Side-chain changes in a minibinder against a DUF86 protein

The target was a DUF86 domain-containing protein from Cyanophyceae.

Target sequence: MNKKPRYPLFFLYHIKESIEAIAIHIQQGKQVFLTNRTVQMAVLRELEIIGEAANKLPDEFKNQYPSVPWRDITDLRNILAHHYWAIDLETVWNIIHNRDKLPDLKAQVKTCIQNLENRIDKD

Starting binder sequence: MKSLLERLQEYKARIGRKVTFEEFYAIMRQYSRDVAAEAAKEDPAALDGYWQFAYDNYEEFADAWEEVNA

Backbone model:
């Protein structure tokens, strides 16, 4: 028994903070994102971090939250590594801005964190 | 530089109770930034890698959190 509730917490906090960092990076709006390479690279790196952290979450944990699109999230880890020059920035904007995408993931991650922290307090 | 465990022990002594995971995470992040800043003296790009350092060492860091709260 070497997996404890704290193990998923580490990666969930990474995901939450990377989502928050993206929100800061895009504060100046869509047009700045589409034209500013520094903002683009910062956002793409945070998306990769989110995917890597999601990949590290145990499958048994992810199975408890089947409404979270874990497969799509873990696929984000490849966004910089494979096809940077082919990246569709409009698609990236939809991922980071569309309410049903990254902002919804943040809310779901906060719920996961809260549930896990409640279990640690009872132990 | 103080280790993560030393930082957690000092924090616990100051607050007089167990360290929550949220508090641990914040302290661990600052520790990771401090390690990256030291490495940045030779390679300025290393500062951007502090999250990867934390990511690669999460089990050791979580063990320190358990130890301070034991």
């Amino acid at each position: 028994m070497n997996k404890k509730p704290r193990y998923p917490l580490f990666f969930l906090y990474h995901i939450k903070e990377s989502i928050e960092a993206i929100a800061i990076h895009i504060q100046q709006g869509k047009q700045v994102f589409l034209t500013n390479r520094t903002v683009q690279m910062a956002v793409l790196r945070e998306l990769e971090i989110i995917g890597e952290a999601a990949n590290k979450l145990p499958d048994e944990f992810k199975n408890q939250y089947p409404s979270v699109p874990w497969r799509d999230i873990t696929d984000l880890r490849n966004i910089l590594a494979h096809h940077y020059w082919a990246i569709d920035l409009e698609t990236v904007w939809n991922i980071i801005h569309n309410r049903d995408k990254l902002p919804d993931l943040k809310a779901q991650v906060k719920t996961c964190i809260q549930n896990l922290e409640n279990r640690i307090d009872k132990d | 530089m103080k280790s993560l465990l030393e930082r957690l022990q000092e924090y616990k002594a100051r607050i007089g109770r167990k360290v929550t995971f949220e508090e641990f995470y914040a302290i661990m992040r600052q520790y990771s930034r401090d390690v990256a800043a030291e490495a940045a003296k030779e390679d300025p790009a290393a500062l951007d890698g502090y999250w990867q350092f934390a990511y690669d060492n999460y089990e050791e860091f979580a063990d320190a959190w358990e130890e301070v709260n034991a």

All structures here were modelled, and the effects on binding estimated from them have not been tested by experiment.

The first variant, D48W in the binder's third helix, was predicted to weaken binding. The aspartate had only grazed target R45, and the variant could not be placed reliably on the target. Losing a negative charge near the arginine or adding a bulky ring may have mattered, but so faint a contact explained little.

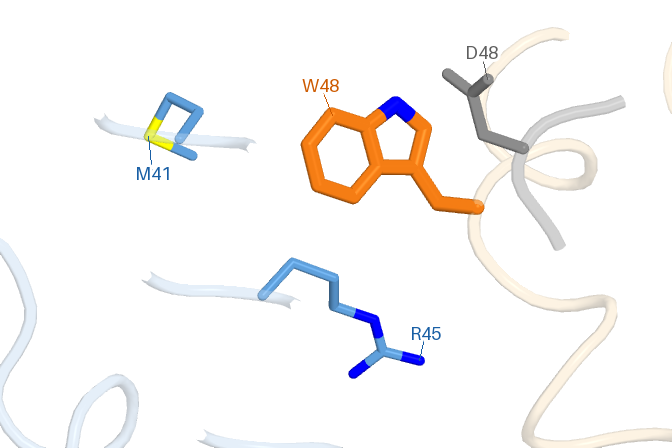
D48W near target M41 and R45, with the old side chain in gray, the new one in orange and target residues in blue. In every panel, a dashed line is a polar contact in that particular model; only those that persist from model to model count as bonds in the text.

E59D/E66L, also made from the starting design, was computed to be unfavorable. Binder E59 had no lasting contact with the target, whereas E66 formed salt bridges with target K4 and R6. The new binding geometry was uncertain, but leucine cannot pair with a positive charge, which offered a plausible reason.

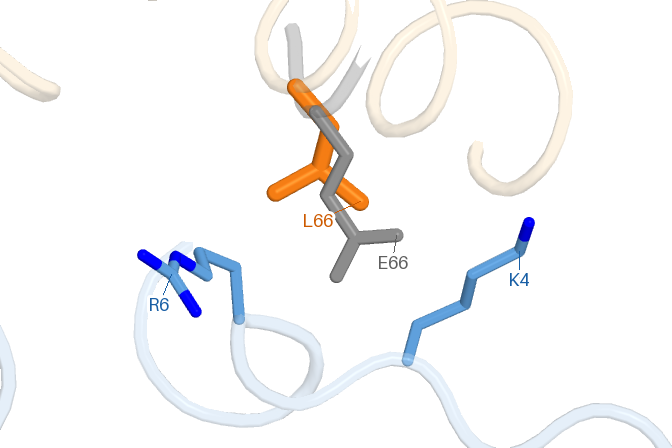
E66L beside target K4 and R6.

With Y25T/D63Y, the modelled interaction got weaker. Binder Y25, in the second helix, had rested against target Y13, H14 and E17 and hydrogen-bonded to H14, while binder D63 paired with target R6. No dependable arrangement emerged, and either the missing ring or the missing charge could have been responsible.

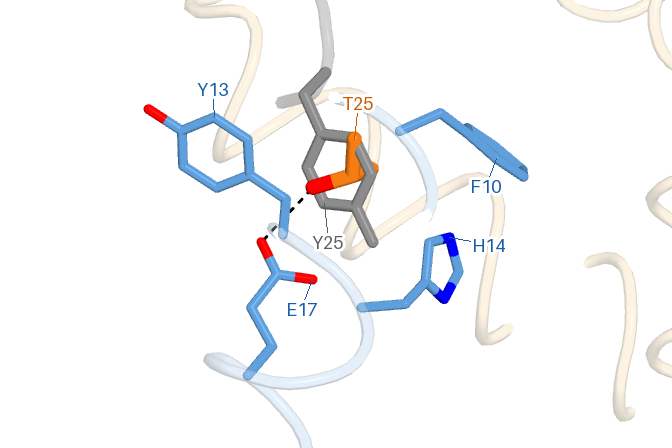
Y25T among target F10, Y13, H14 and E17.

D48L/D63G was inferior to the starting design by the score. It removed two acidic groups near target arginines, one brushing R45 and the other forming a salt bridge with R6. Glycine also tends to destabilize helices, although the variant's placement was too uncertain to separate these explanations.

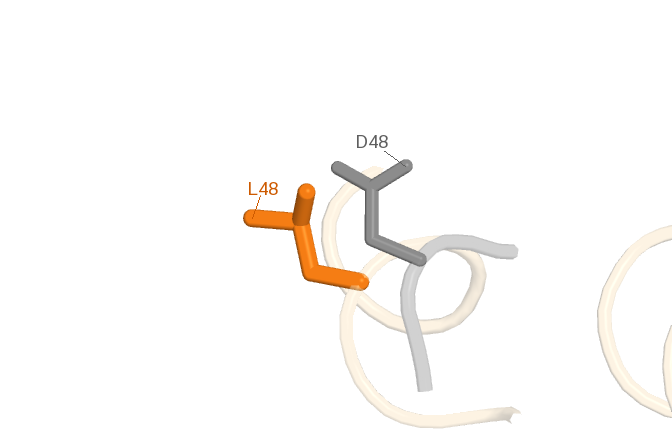
D48L, with no target residue close enough to be drawn.

The F21L/F24Q variant was expected to be a weaker binder. In the second helix, F21 had lain against target L9, F10 and Y13, while F24 made no consistent contact. The new contacts could not be established, but replacing both rings may have eroded the hydrophobic face of this helix.

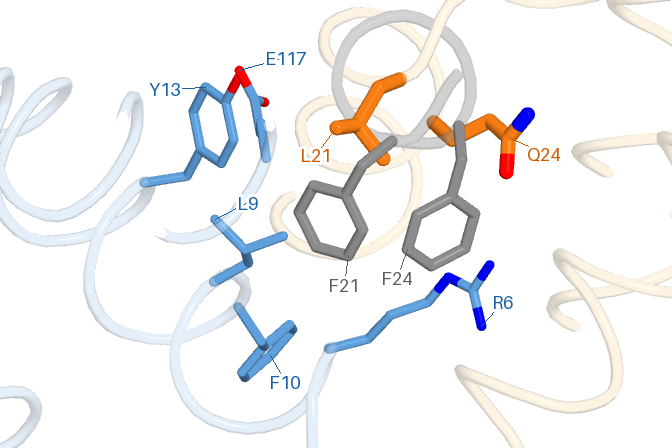
F21L/F24Q near target R6, L9, F10 and Y13.

Combining D63Y/W65Q was predicted to weaken binding. Both binder positions had engaged target R6, D63 through its charge and W65 through packing that also reached target I120. The variant had no well-defined position on the target, perhaps because tyrosine lacks the charge and glutamine the broad ring.

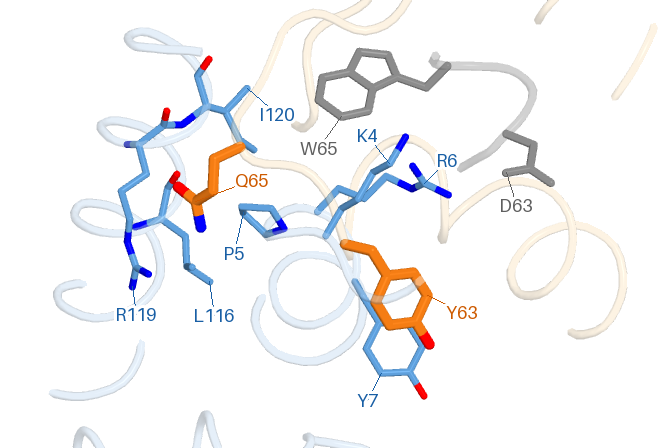
D63Y/W65Q laid onto the earlier design's pose, near target K4, R6, Y7 and I120.

F21D on its own was computed to be unfavorable. It put a short, charged side chain where phenylalanine had met target L9, F10 and Y13. Although the resulting complex was uncertain, this single change suggested that the patch prefers a nonpolar partner, since burying a carboxylate costs its contact with water.

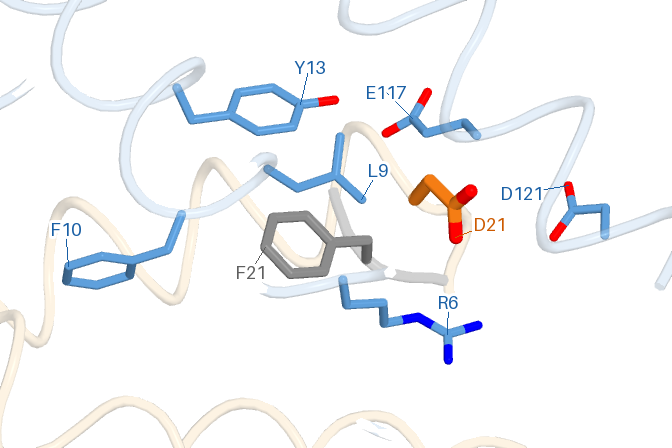
F21D with nearby target residues, including L9, F10 and Y13.

With Y55M/A62L, the modelled interaction got stronger. In the third helix, M55 kept the tyrosine's contacts with target F11, H14, E52 and K56, though not A53. Binder L62 reached target Y7 as well as R6, which alanine had already touched. Flexible methionine may have fitted more easily, or leucine may have covered more surface, but neither was tested alone. Both were carried forward in the best design so far.

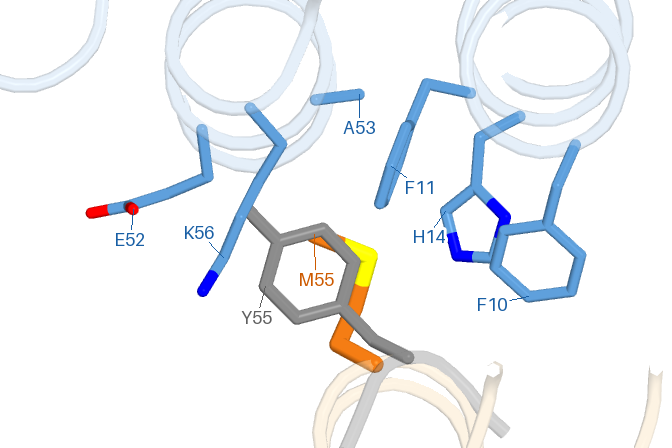
Y55M among target F11, H14, E52, A53 and K56.

Added to that design, E22M/Y58F was inferior by the score. Binder E22 had leaned on target Y13, which methionine scarcely reached, while F58 retained the tyrosine's contacts with target Y7, F10 and F11. Target F10 also exchanged a contact with binder Y25 for one with F24. Looser packing on target Y13 was one possible cause, and the lost hydroxyl another.

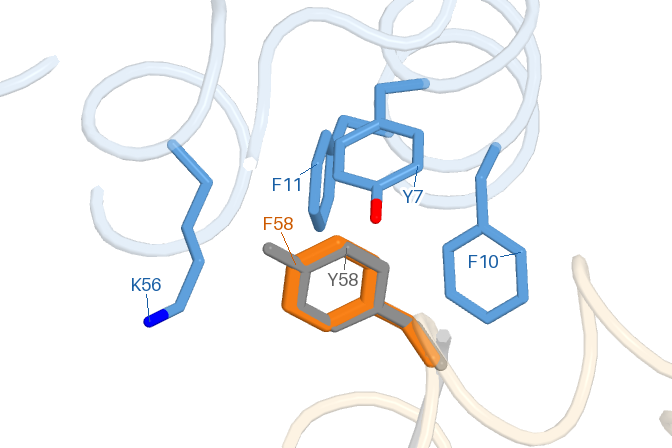
Y58F beside target Y7, F10, F11 and K56.

E22L/Y58L was expected to be a far weaker binder than the best design so far. Leucines replaced the glutamate against target Y13 and the ring against target Y7, F10 and F11, and no trustworthy complex resulted. Hydrophobic character alone was apparently not enough to suit these aromatic neighbors.

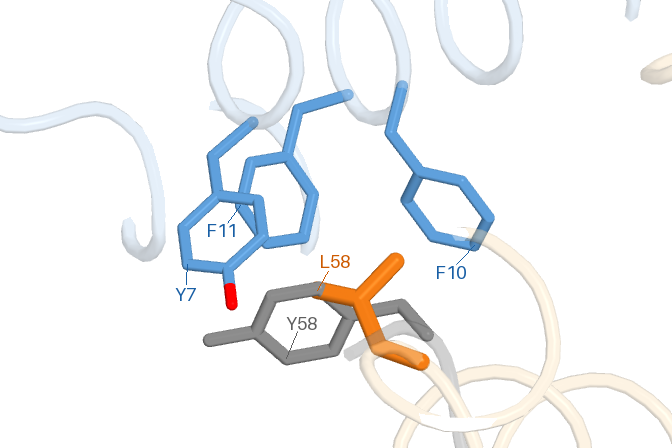
Y58L near target Y7, F10 and F11.

F21L/M28E was computed to be strongly unfavorable. Both original side chains had touched target F10, with binder F21 also covering target L9 and Y13. The variant's orientation was unresolved, but a smaller side chain and a new charge would probably suit this nonpolar patch poorly.

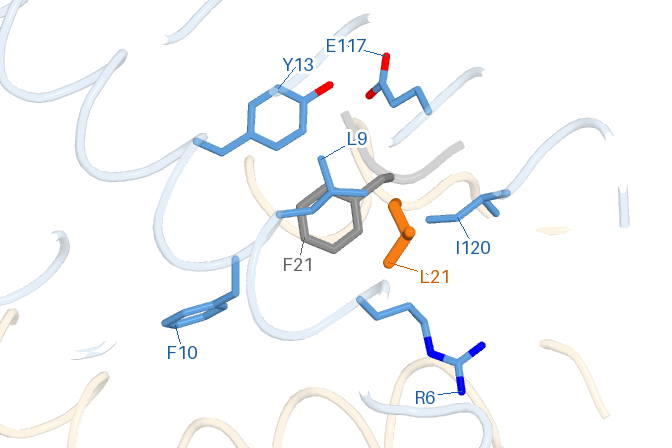
F21L amid target R6, L9, F10, Y13 and I120.

The pair F24V/W65N was predicted to weaken binding. Valine lost the phenylalanine's light touch on target F10, and asparagine only skimmed target R6, where tryptophan had covered both R6 and I120. Binder E66 also stopped packing against R6. Binder F21, F61 and D63 gained contacts with target R6, F10 and K4, respectively, but these seemingly did not compensate.

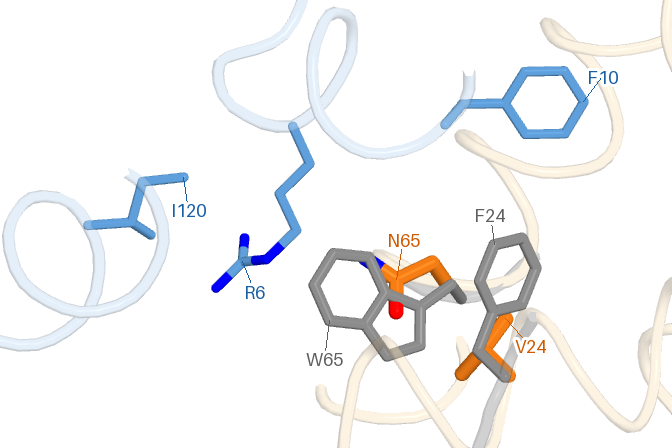
F24V/W65N with target R6, F10 and I120.

D48Q left predicted binding essentially unchanged. In the best design so far, D48 made a backbone hydrogen bond to target R45. Glutamine held no persistent contact, while binder W51 gained one with target E17. The negative charge therefore seemed dispensable here, but the change was not kept.

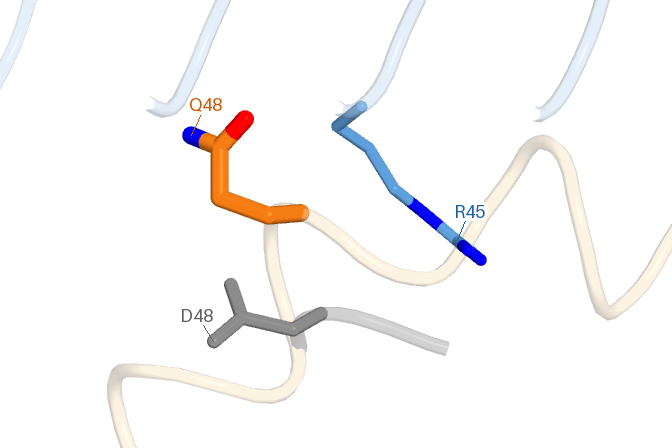
D48Q beside target R45.

The modelled interaction became much weaker with Y25T/R29Y. Binder Y25 had spanned target F10, Y13, H14 and E17, and binder R29 had formed a salt bridge with E17. Removing the ring and the positive charge together probably undermined this side of the interface, though the new geometry was too doubtful to confirm it.

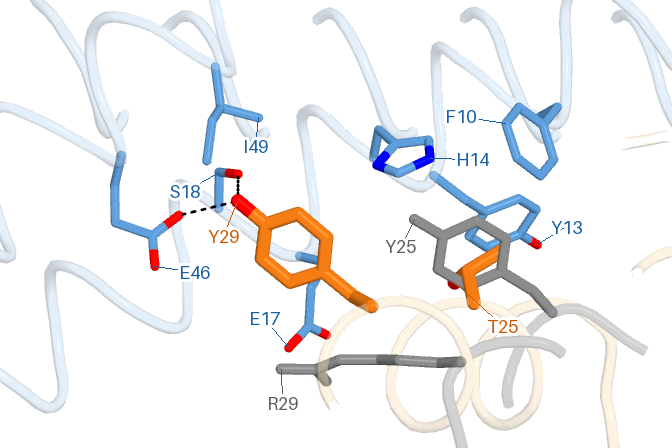
Y25T/R29Y with target residues including F10, Y13, H14 and E17.

F21L/R29Y was far inferior by the score. It gave up the phenyl ring against target L9, F10 and Y13 along with the charge that paired with target E17, and yielded no reliable placement. Each change had appeared in other unfavorable pairs, but never alone, so their separate costs remained unknown.

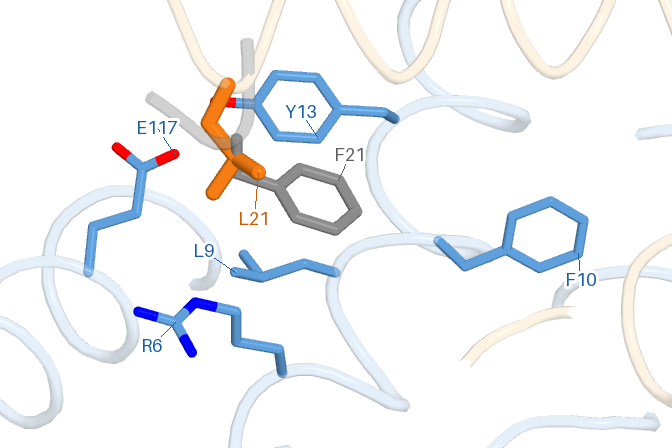
F21L next to target R6, L9, F10 and Y13.

The single change Y25F was predicted to strengthen binding. Phenylalanine preserved the packing against target F10, Y13, H14 and E17 while giving up the hydrogen bond to H14. Binder W51 gained contacts with target E52 and A53, including a hydrogen bond to E52, and binder M55 lost target H14 and K56. The ring thus appeared to be the useful part of the tyrosine, whose hydroxyl may not have repaid the cost of leaving water. Y25F joined the best design so far.

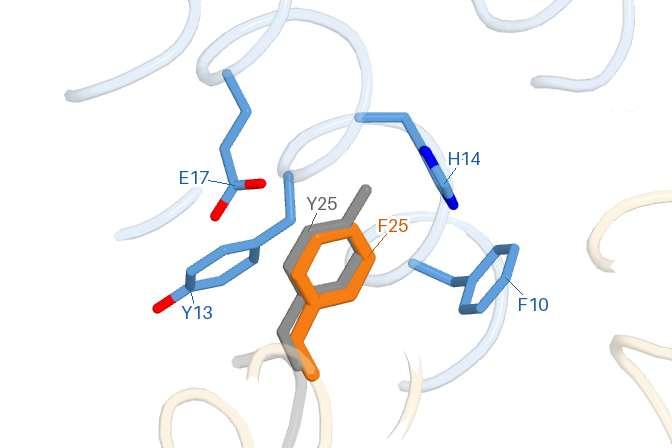
Y25F among target F10, Y13, H14 and E17.

On that background, Y58A/E66D was expected to be a much stronger binder. Alanine still touched target F10 and F11 but no longer Y7, and aspartate preserved the packing and salt bridge with target R6. Binder F24 gained contact with target F10, and binder M55 with target H14 and E52, while binder W51 lost target H14, A53 and its hydrogen bond to E52. A smaller residue at position 58 may have let the helices settle differently, but the contacts did not clearly explain so large a gain or assign it to either change. Both were carried forward.

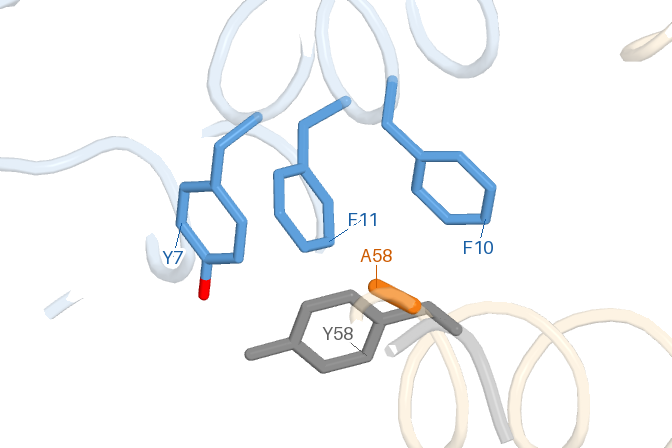
Y58A beside target Y7, F10 and F11.

D56Q/W65D was computed to be highly unfavorable. Binder D56 had made only glancing contact with target K56, whereas W65 had lain against target R6 and I120. The variant could not be positioned with confidence. Every replacement of W65 had accompanied weaker predicted binding, suggesting a role for its large ring, though always alongside a second change.

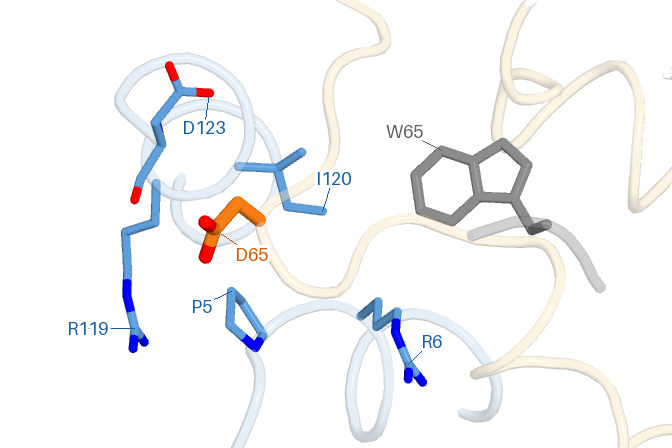
W65D laid onto the earlier design's pose, near target P5, R6, R119 and I120.

L62Q made the modelled interaction much weaker. Leucine had packed against target R6, Y7 and F10, and glutamine kept Y7 and F10 but lost R6. New salt bridges from binder D63 and D66 to target K4 did not rescue it. This isolated change suggested that position 62 needs a nonpolar side chain against the aromatic rings and the arginine's carbon chain.

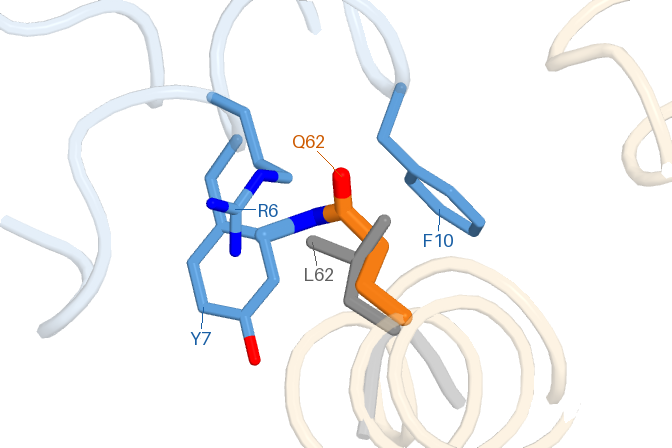
L62Q among target R6, Y7 and F10.

The best design overall carried Y25F/Y55M/Y58A/A62L/E66D. It was predicted to bind far more strongly than the starting design, and its interface was modelled with confidence.

Final binder sequence: MKSLLERLQEYKARIGRKVTFEEFFAIMRQYSRDVAAEAAKEDPAALDGYWQFAMDNAEEFLDAWDEVNA

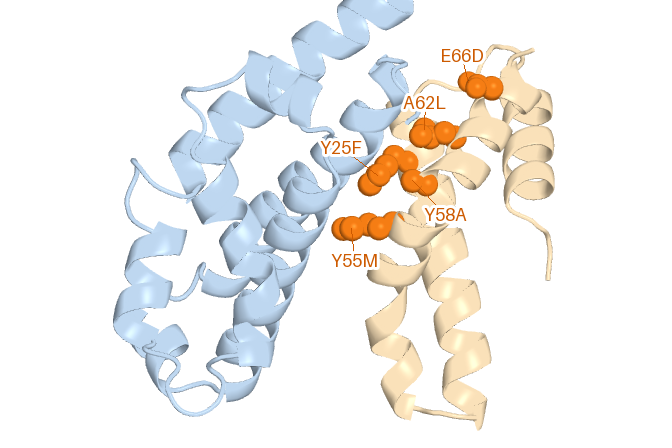
The whole final complex, with the target in pale blue, the binder in pale orange and side chains that differ from the start as orange spheres.

For this target, the predictions favor nonpolar cover over the helical surface formed by Y7, L9, F10, F11, Y13 and H14. On the binder's second helix, that means phenylalanines at 21 and 25, with F24 and M28 against target F10 and E22 against target Y13. On the third helix, they favor methionine at 55, a small alanine at 58 and leucine at 62, although M55 and A58 were each introduced only as part of a pair. Binder W65 covers target R6 and I120, while binder W51, which was never varied, lies against target R45, E48, I49 and E52.

Around this core, the predictions favor complementary charges, with binder R29 opposite target E17 and binder D63 and D66 opposite target R6. Binder position 48 tolerated glutamine but not tryptophan. The clearest things to avoid are aspartate at 21 and glutamine at 62, and phenylalanine is preferred to tyrosine at 25. Paired changes also argue, less directly, against removing the rings at 21, 25 and 65, placing a charge at 28, or trading the salt bridges for uncharged side chains.